The target is an HCP-like protein from Diversispora epigaea: MCYEDGIGTIKDEEKAFQWYLKSAEGGYSNAQFNLAVCYDNGIGTIKDEEKTFQWYLKSAEGGDIKGQCNLAICYDNGIGTIKDEEKAFQWYLKSAEGGILKDNTILPYVMIMGLEP

The starting binder is a nanobody, numbered sequentially along its chain: QVQLQESGGGLVQAGGSLRLSCAASGSKYSIIFAGWYRQAPGKQRELVAAISKNGRIYYANSVKGRFTISRDNAANTVYLQMNSLKPEDTAVYYCNVLEYKQRNYVDMYWGQGTQVTVSS

The predicted pose of the binder on its target:
Amino acid sequence: MCYEDGIGTIKDEEKAFQWYLKSAEGGYSNAQFNLAVCYDNGIGTIKDEEKTFQWYLKSAEGGDIKGQCNLAICYDNGIGTIKDEEKAFQWYLKSAEGGILKDNTILPYVMIMGLEP
Amino acid sequence: QVQLQESGGGLVQAGGSLRLSCAASGSKYSIIFAGWYRQAPGKQRELVAAISKNGRIYYANSVKGRFTISRDNAANTVYLQMNSLKPEDTAVYYCNVLEYKQRNYVDMYWGQGTQVTVSS
């Protein structure tokens, strides 16, 4: 992501939000993850913890590893849900298992590690 | 980028002990979850032990009472103390950590593995 001046950055955020919203409603788990990020940080939208949790949940159930990690964080800290450290721990474990299925490489999943290109 | 340095593996007689370490260098942020997995030849990978930032700990039934996971947050290091080792503990042991950069941005890292061999 390349930032310049604030006005250009704000318009880019609104475009990114609309794109993620369309894609997430289409069922793409990586877009669902990014939409949750938008709600959690107020990127192109007003912050909304309940929607943050809901979209991380959809992303995680769709198999997105970053969604699974961040759903665990939601349970760990009570973001948009009642705090539940056991569920948090189970979702951390599930995300780690997804990473190990790419064995024989130390996988920085590009989507997760990248949040980097 | 975070790099994981695993150490402490090796050859040991049954009944002996080893201490594995997993040091996370290059980390600018908090490690919120760490775990040790192992894979023996011809077997599926299995979770051995895991620890969260909040102190929640899990042990596989096969190692409970013999292994202790711990962490040193100041050193970004996770340890696995392995006592009363058995030949069936022979495996490559892998460290896994999750680094929390900021809300919504978590990076996952795996070590390259360290061999533990327990002789009869």

All structures here were predicted, and the effect of each change was inferred from those predictions rather than measured.

## Trial 1: A50Y and R103N

Binder A50, in CDR2, lay against target F89, while R103, in CDR3, formed salt bridges with target D40 and E49. With A50Y and R103N, predicted affinity fell sharply. No reliable complex emerged, perhaps because tyrosine crowded F89 or because neutral asparagine could not pair with the acids. The starting sequence remained the working design, as substitutions were carried forward only from trials that improved on it.

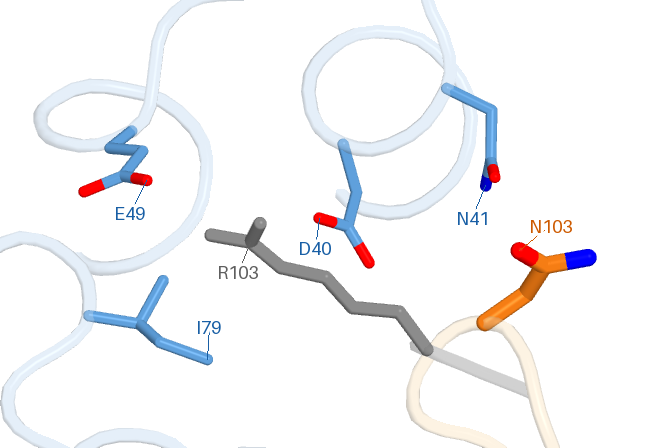
R103N near target D40, E49 and I79, with the old side chain gray, the new one orange and target residues blue. Only one of the repeated predictions is pictured each time, with dashes for its possible hydrogen bonds; the discussion ignores those that don't recur across predictions.

## Trial 2: R56F and N96Q

R56F replaced a CDR2 arginine that touched target E85 and F89 and paired with E86. N96Q lengthened a CDR3 residue that grazed target A96. Computed binding stayed about level. In a shifted pose, the phenylalanine covered the same three residues and the glutamine reached A96, suggesting that the salt bridge was dispensable.

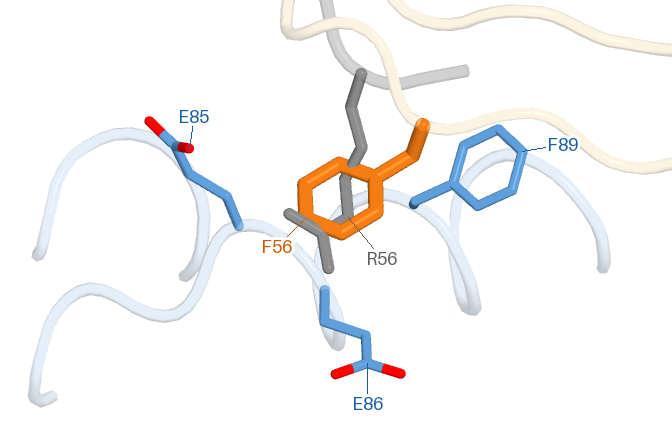
R56F beside target E85, E86 and F89.

## Trial 3: R103W and V106M

R103W removed the arginine pairing with target D40 and E49, and V106M lengthened a CDR3 valine resting on target C69 and I73. Computed binding went down steeply. The binder could not be placed with confidence. Both trials lacking R103 had now fared badly, which hinted that its charge mattered, though neither changed it alone.

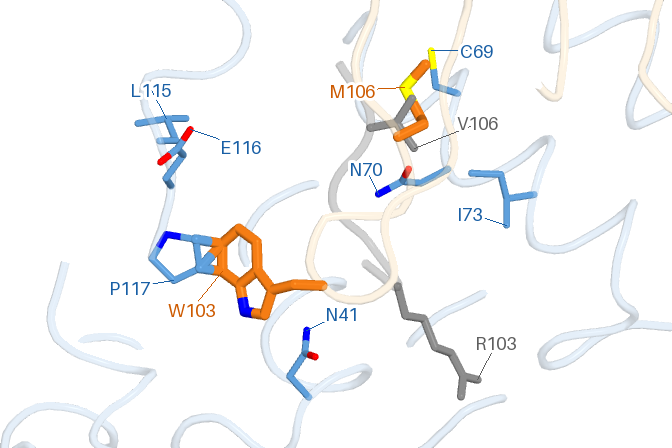
R103W and V106M with target N41, C69, N70 and I73.

## Trial 4: S52I and Y100L

Binder S52, in CDR2, touched target F89, and Y100, in CDR3, leaned on target I73. The variant carrying S52I and Y100L was predicted to bind worse. Its pose was too uncertain to interpret, although a branched isoleucine may have been too large beside F89.

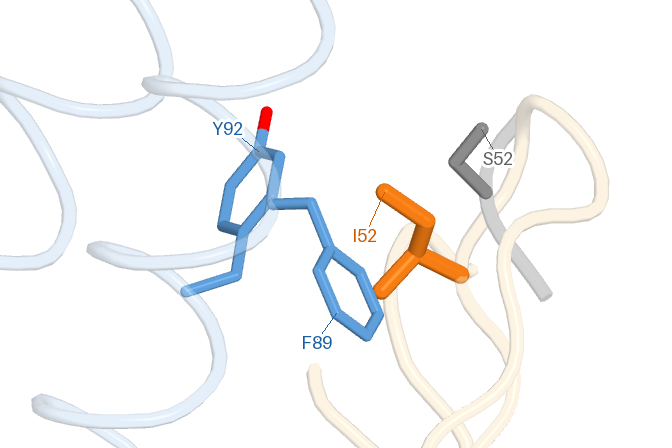
S52I next to target F89 and Y92.

## Trial 5: R56Y, Y100E and K101V

R56Y changed the partner of target E86, Y100E the ring on target I73, and K101V a CDR3 residue with no consistent contact. Predicted affinity was essentially unchanged. The new tyrosine lay across target E85, E86 and F89, the glutamate only brushed target N77, and the valine stayed free. An aromatic ring again seemed an adequate substitute for binder R56.

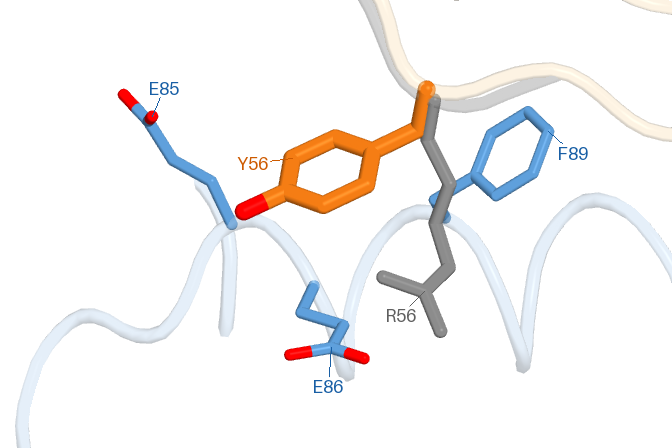
R56Y at target E85, E86 and F89, with the old binder laid onto the new pose.

## Trial 6: N54H, Y58E and V106I

In CDR2, N54 hydrogen-bonded to target D76 and Y58 touched target F89, while V106 in CDR3 met target C69 and I73. After N54H, Y58E and V106I, predicted affinity rose, and this became the working design. Histidine preserved the D76 bond, and glutamate added one to target Q90. Isoleucine kept its neighbors and gained packing and a backbone hydrogen bond with target I112. Any of the three could have contributed.

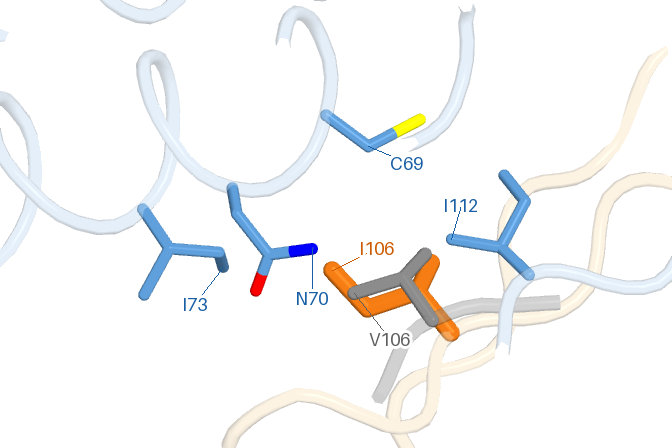
V106I among target C69, N70, I73 and I112.

## Trial 7: F33I and Y100R

F33I altered the CDR1 ring that sat against target F89, Y92 and L93, and Y100R altered the neighbor of target I73. Computed binding went down. Both kept those contacts, and arginine even gained a salt bridge to target D76. However, binder L47 lost target L93 and binder E58 lost its bond to Q90, so small rearrangements may have outweighed the new charge pair.

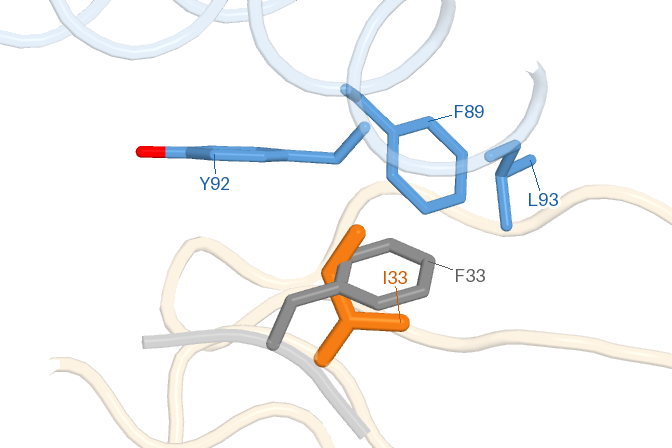
F33I against target F89, Y92 and L93.

## Trial 8: Y105D and I106N

In CDR3, Y105 touched target M113, and I106 touched target C69, I73 and I112. Y105D and I106N left predicted affinity about where it was. The pose shifted, with aspartate making no lasting contact and asparagine retaining only I73. Binder H54 gained a hydrogen bond to target E85, which may have compensated.

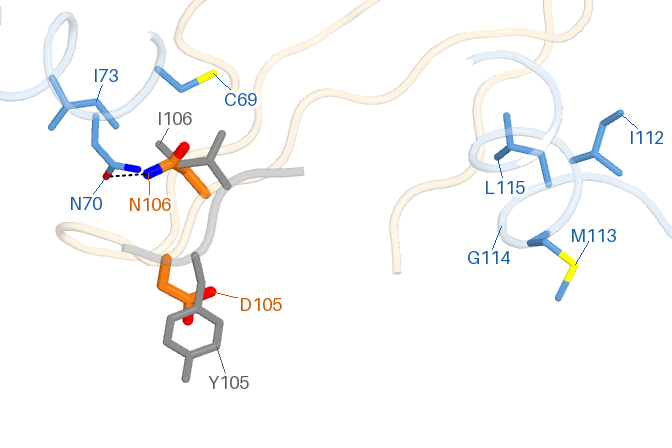
I106N and Y105D near target C69, I73, I112 and M113.

## Trial 9: I57P, Y100M and N104W

I57P changed a CDR2 residue at the edge of target F89, and Y100M the ring on target I73. N104W replaced a CDR3 asparagine hydrogen-bonded to target D40 and Y56. This variant was predicted to bind far worse, and no dependable pose was found. Proline may have distorted CDR2, or tryptophan may have been too bulky for its site.

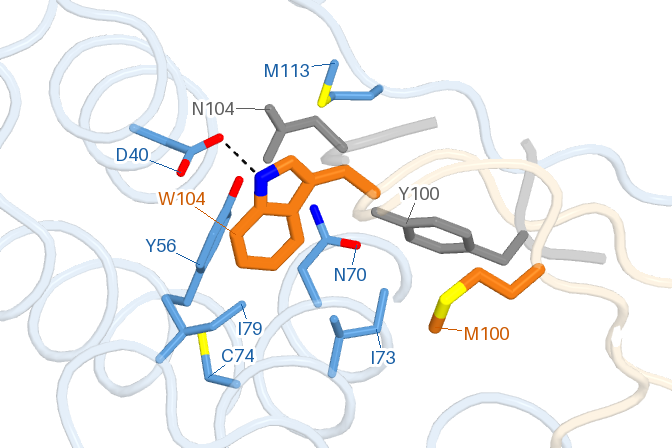
N104W and Y100M with target D40, Y56, I73 and I79.

## Trial 10: R56Y and N104F

Binder R56 still paired with target E86, and N104 still bonded to target D40 and Y56. With R56Y and N104F, computed binding went up, and both entered the working design. The tyrosine covered target E85, E86 and F89, while phenylalanine nestled among target D40, T52, Y56, N70, I73, C74 and I79. Filling this partly hydrophobic pocket plausibly repaid the lost hydrogen bonds. R56Y had appeared in a neutral trial, which pointed toward N104F without isolating it.

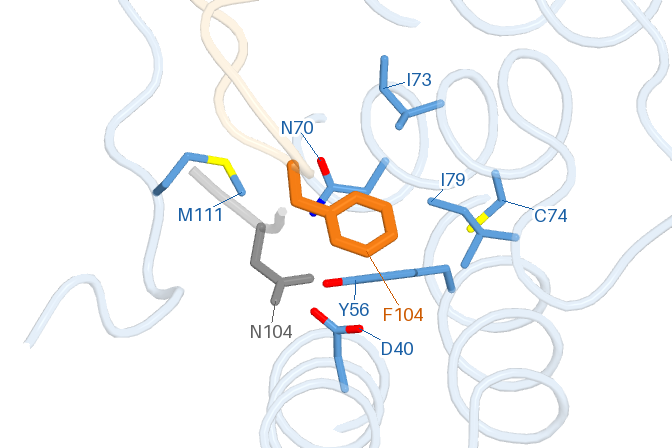
N104F amid target D40, Y56, N70, I73, C74 and I79.

## Trial 11: Y56A, Y100K, I106Y and M108I

Y56A removed the binder ring over target E85, E86 and F89. In CDR3, Y100K and I106Y changed two neighbors of target I73, and M108I changed a contact with target A96. Predicted affinity fell a long way. Alanine retained only F89, and isoleucine left A96. The lysine and tyrosine bonded to target N77 and N70 respectively, but both lost I73. The new hydrogen bonds apparently could not replace so much packing.

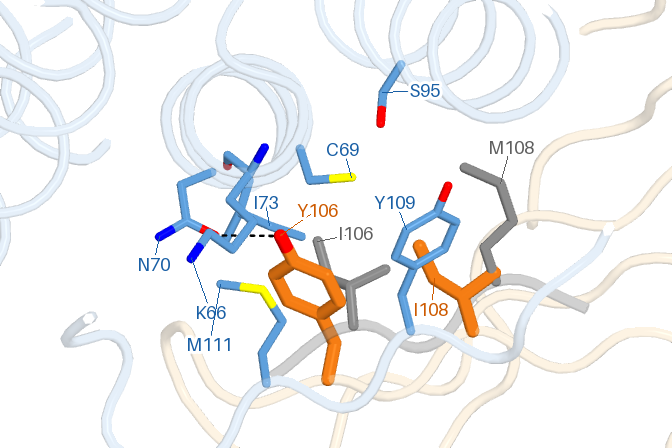
I106Y and M108I near target C69, N70, I73 and S95.

## Trial 12: I32N and F33Y

Within CDR1, I32 touched target Y92, and F33 touched target F89, Y92 and L93. The variant with I32N and F33Y was predicted to bind better and became the working design. Asparagine stayed against Y92 and hydrogen-bonded to both it and target D76, while tyrosine extended to target A96. A small amide probably suited these polar groups, which isoleucine could not bond to.

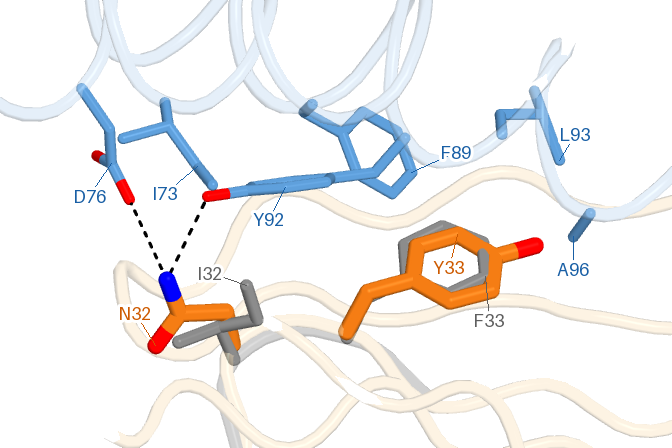
F33Y and I32N with target D76, F89, Y92, L93 and A96.

## Trial 13: N32I, N96W, Y100V and I106V

N32I removed the amide bonded to target D76 and Y92, and N96W enlarged a residue near target A96. Y100V and I106V shrank two neighbors of target I73. Computed binding went down markedly. The CDR1 hydrogen bonds vanished and binder position 100 lost I73. Tryptophan reached target L93 as binder Y33 and L47 lost it, suggesting that the large ring displaced useful contacts.

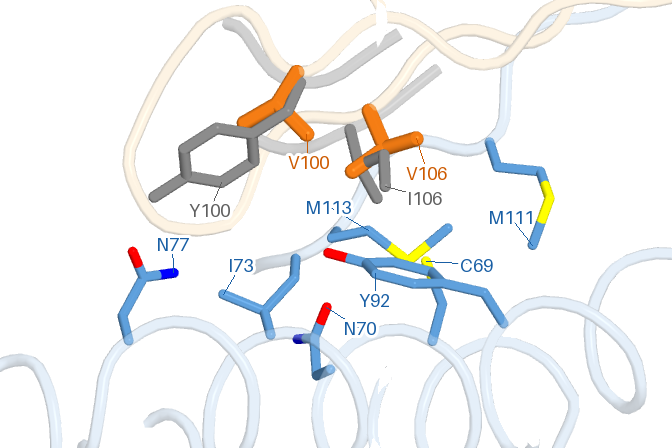
I106V and Y100V near target C69, I73, N77 and Y92.

## Trial 14: H54G and Y56W

Binder H54 hydrogen-bonded to target D76 and E85, and binder Y56 covered target E85, E86 and F89. Predicted affinity fell with H54G and Y56W. Tryptophan kept the same partners, whereas glycine lost both bonds, making the missing histidine the likelier cause.

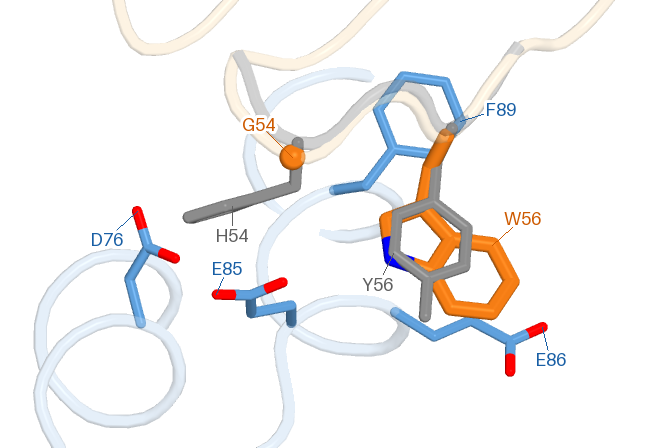
Y56W and H54G beside target D76, E85, E86 and F89.

## Trial 15: Y33N, S52A, I57L and D107E

Y33N replaced the ring spanning target F89, Y92, L93 and A96. S52A and I57L changed residues beside F89, and D107E a CDR3 residue that skimmed target I106 and L107. The result was predicted to bind worse. Alanine and leucine preserved their contacts and glutamate reached target P108, but asparagine lost L93 and A96. A short polar side chain probably covered this hydrophobic patch poorly.

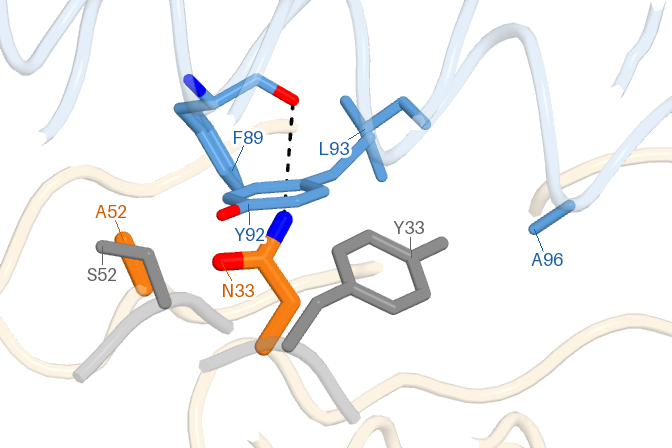
Y33N and S52A at target F89, Y92, L93 and A96.

## Trial 16: F104M, D107E and M108Q

Binder F104 filled the pocket around target Y56, D107 lightly touched target I106 and L107, and M108 rested on target A96. Following F104M, D107E and M108Q, computed binding went down. Glutamate had no stable partner, and glutamine bonded to the backbone of A96. Methionine missed target D40, T52 and C74, so it likely filled the pocket less well than phenylalanine.

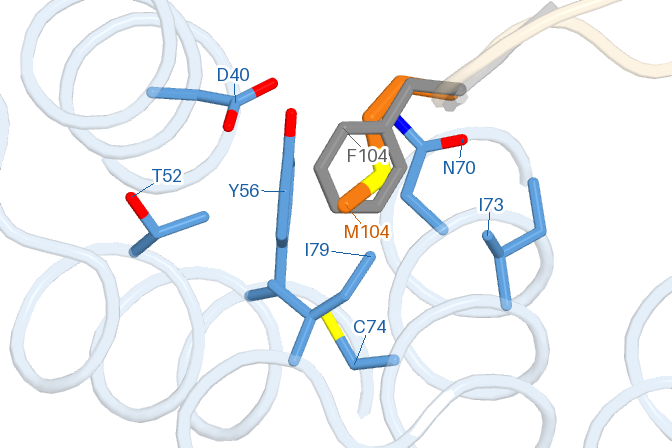
F104M among target D40, T52, Y56, I73 and C74.

## Trial 17: Y33F, Y100M and Y105E

Y33F removed a hydroxyl from the ring beside target F89 and Y92. Y100M changed the contact with target I73, and Y105E the contact with target P108 and I112. Predicted affinity fell. Phenylalanine and methionine kept their partners, while glutamate only grazed I112 and binder I106 lost target Y92. These modest changes did not clearly explain the decline.

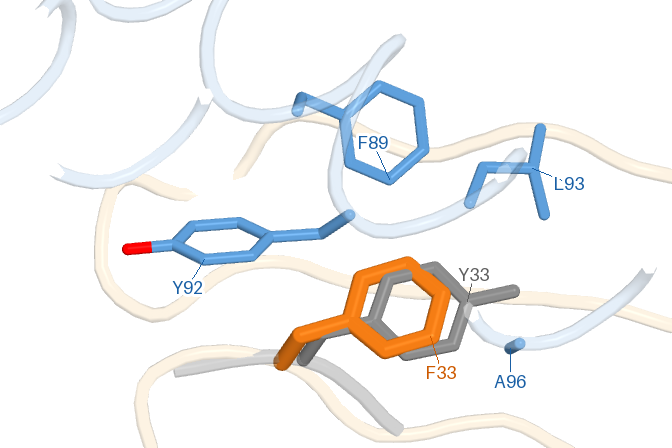
Y33F against target F89, Y92, L93 and A96.

## Trial 18: S52L and D107I

S52L enlarged the serine against target F89, and D107I replaced the aspartate near target I106 and L107. The variant was predicted to bind much worse. Isoleucine found no regular partner. Leucine reached target Y92, but binder N32 lost its D76 bond and Y33 lost target L93. Extra bulk at position 52 may have pushed CDR1 out of place.

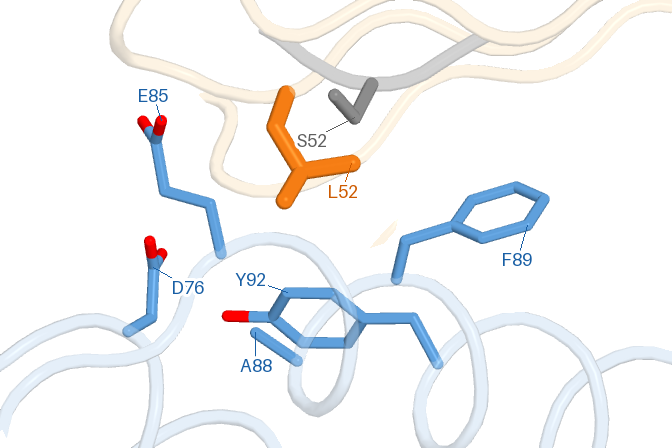
S52L near target D76, F89 and Y92.

## Trial 19: Y33L, K53H, Y105T and M108Q

Y33L changed the ring on the target F89 patch, and K53H a CDR2 lysine just reaching target D76. Y105T and M108Q changed residues touching target P108 and I112, and target A96, respectively. Predicted affinity rose, and all four were kept. Leucine still met target F89, Y92 and L93, and histidine hydrogen-bonded to D76. Threonine and glutamine made little or no contact, so the new bond was a plausible, though unisolated, source of the gain.

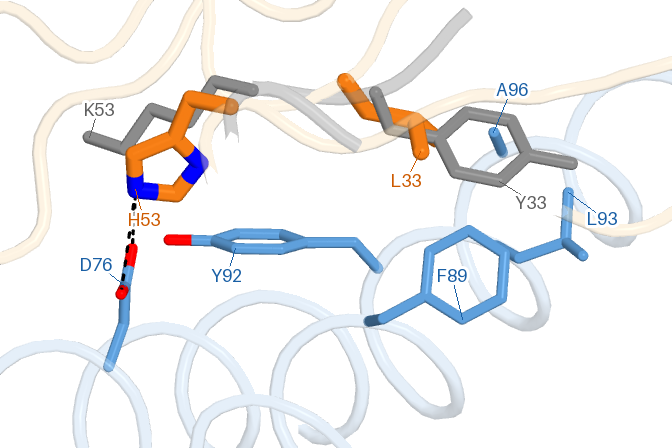
Y33L and K53H with target D76, F89, Y92 and L93.

## What the predictions favored

The best design came from trial 19 and was predicted to bind far better than the start, with a confidently modelled interface: QVQLQESGGGLVQAGGSLRLSCAASGSKYSINLAGWYRQAPGKQRELVAAISHHGYIEYANSVKGRFTISRDNAANTVYLQMNSLKPEDTAVYYCNVLEYKQRFTIDQYWGQGTQVTVSS

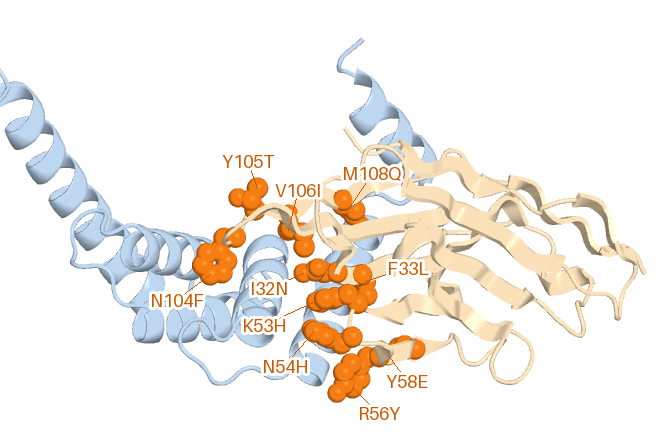
The final complex, with the target pale blue, the binder pale orange and side chains differing from the start as orange spheres.

Although substitutions were always tested in groups, the predictions favored a consistent pattern. The target's helical patch of F89, Y92 and L93 suited a substantial nonpolar or aromatic side chain at binder position 33, such as leucine or tyrosine, with a small serine at 52 and a tyrosine at 56 extending over target E85 and E86. Target D76 suited hydrogen-bond donors, supplied by binder N32, H53 and H54.

In CDR3, the predictions favored phenylalanine at 104 for the pocket around target Y56, and arginine at 103 for target D40 and E49. Binder Y100 and I106 covered target I73, although each was replaced in one trial without a net loss. Framework residues Y37, R45 and W110 met target I100 and were never varied.

The changes to avoid, judging from the poorer predictions, were bulk at binder positions 50 and 52, tryptophan at 96 or 104, loss of R103, a short polar residue at 33, and stripping the side chains from 54 or 56.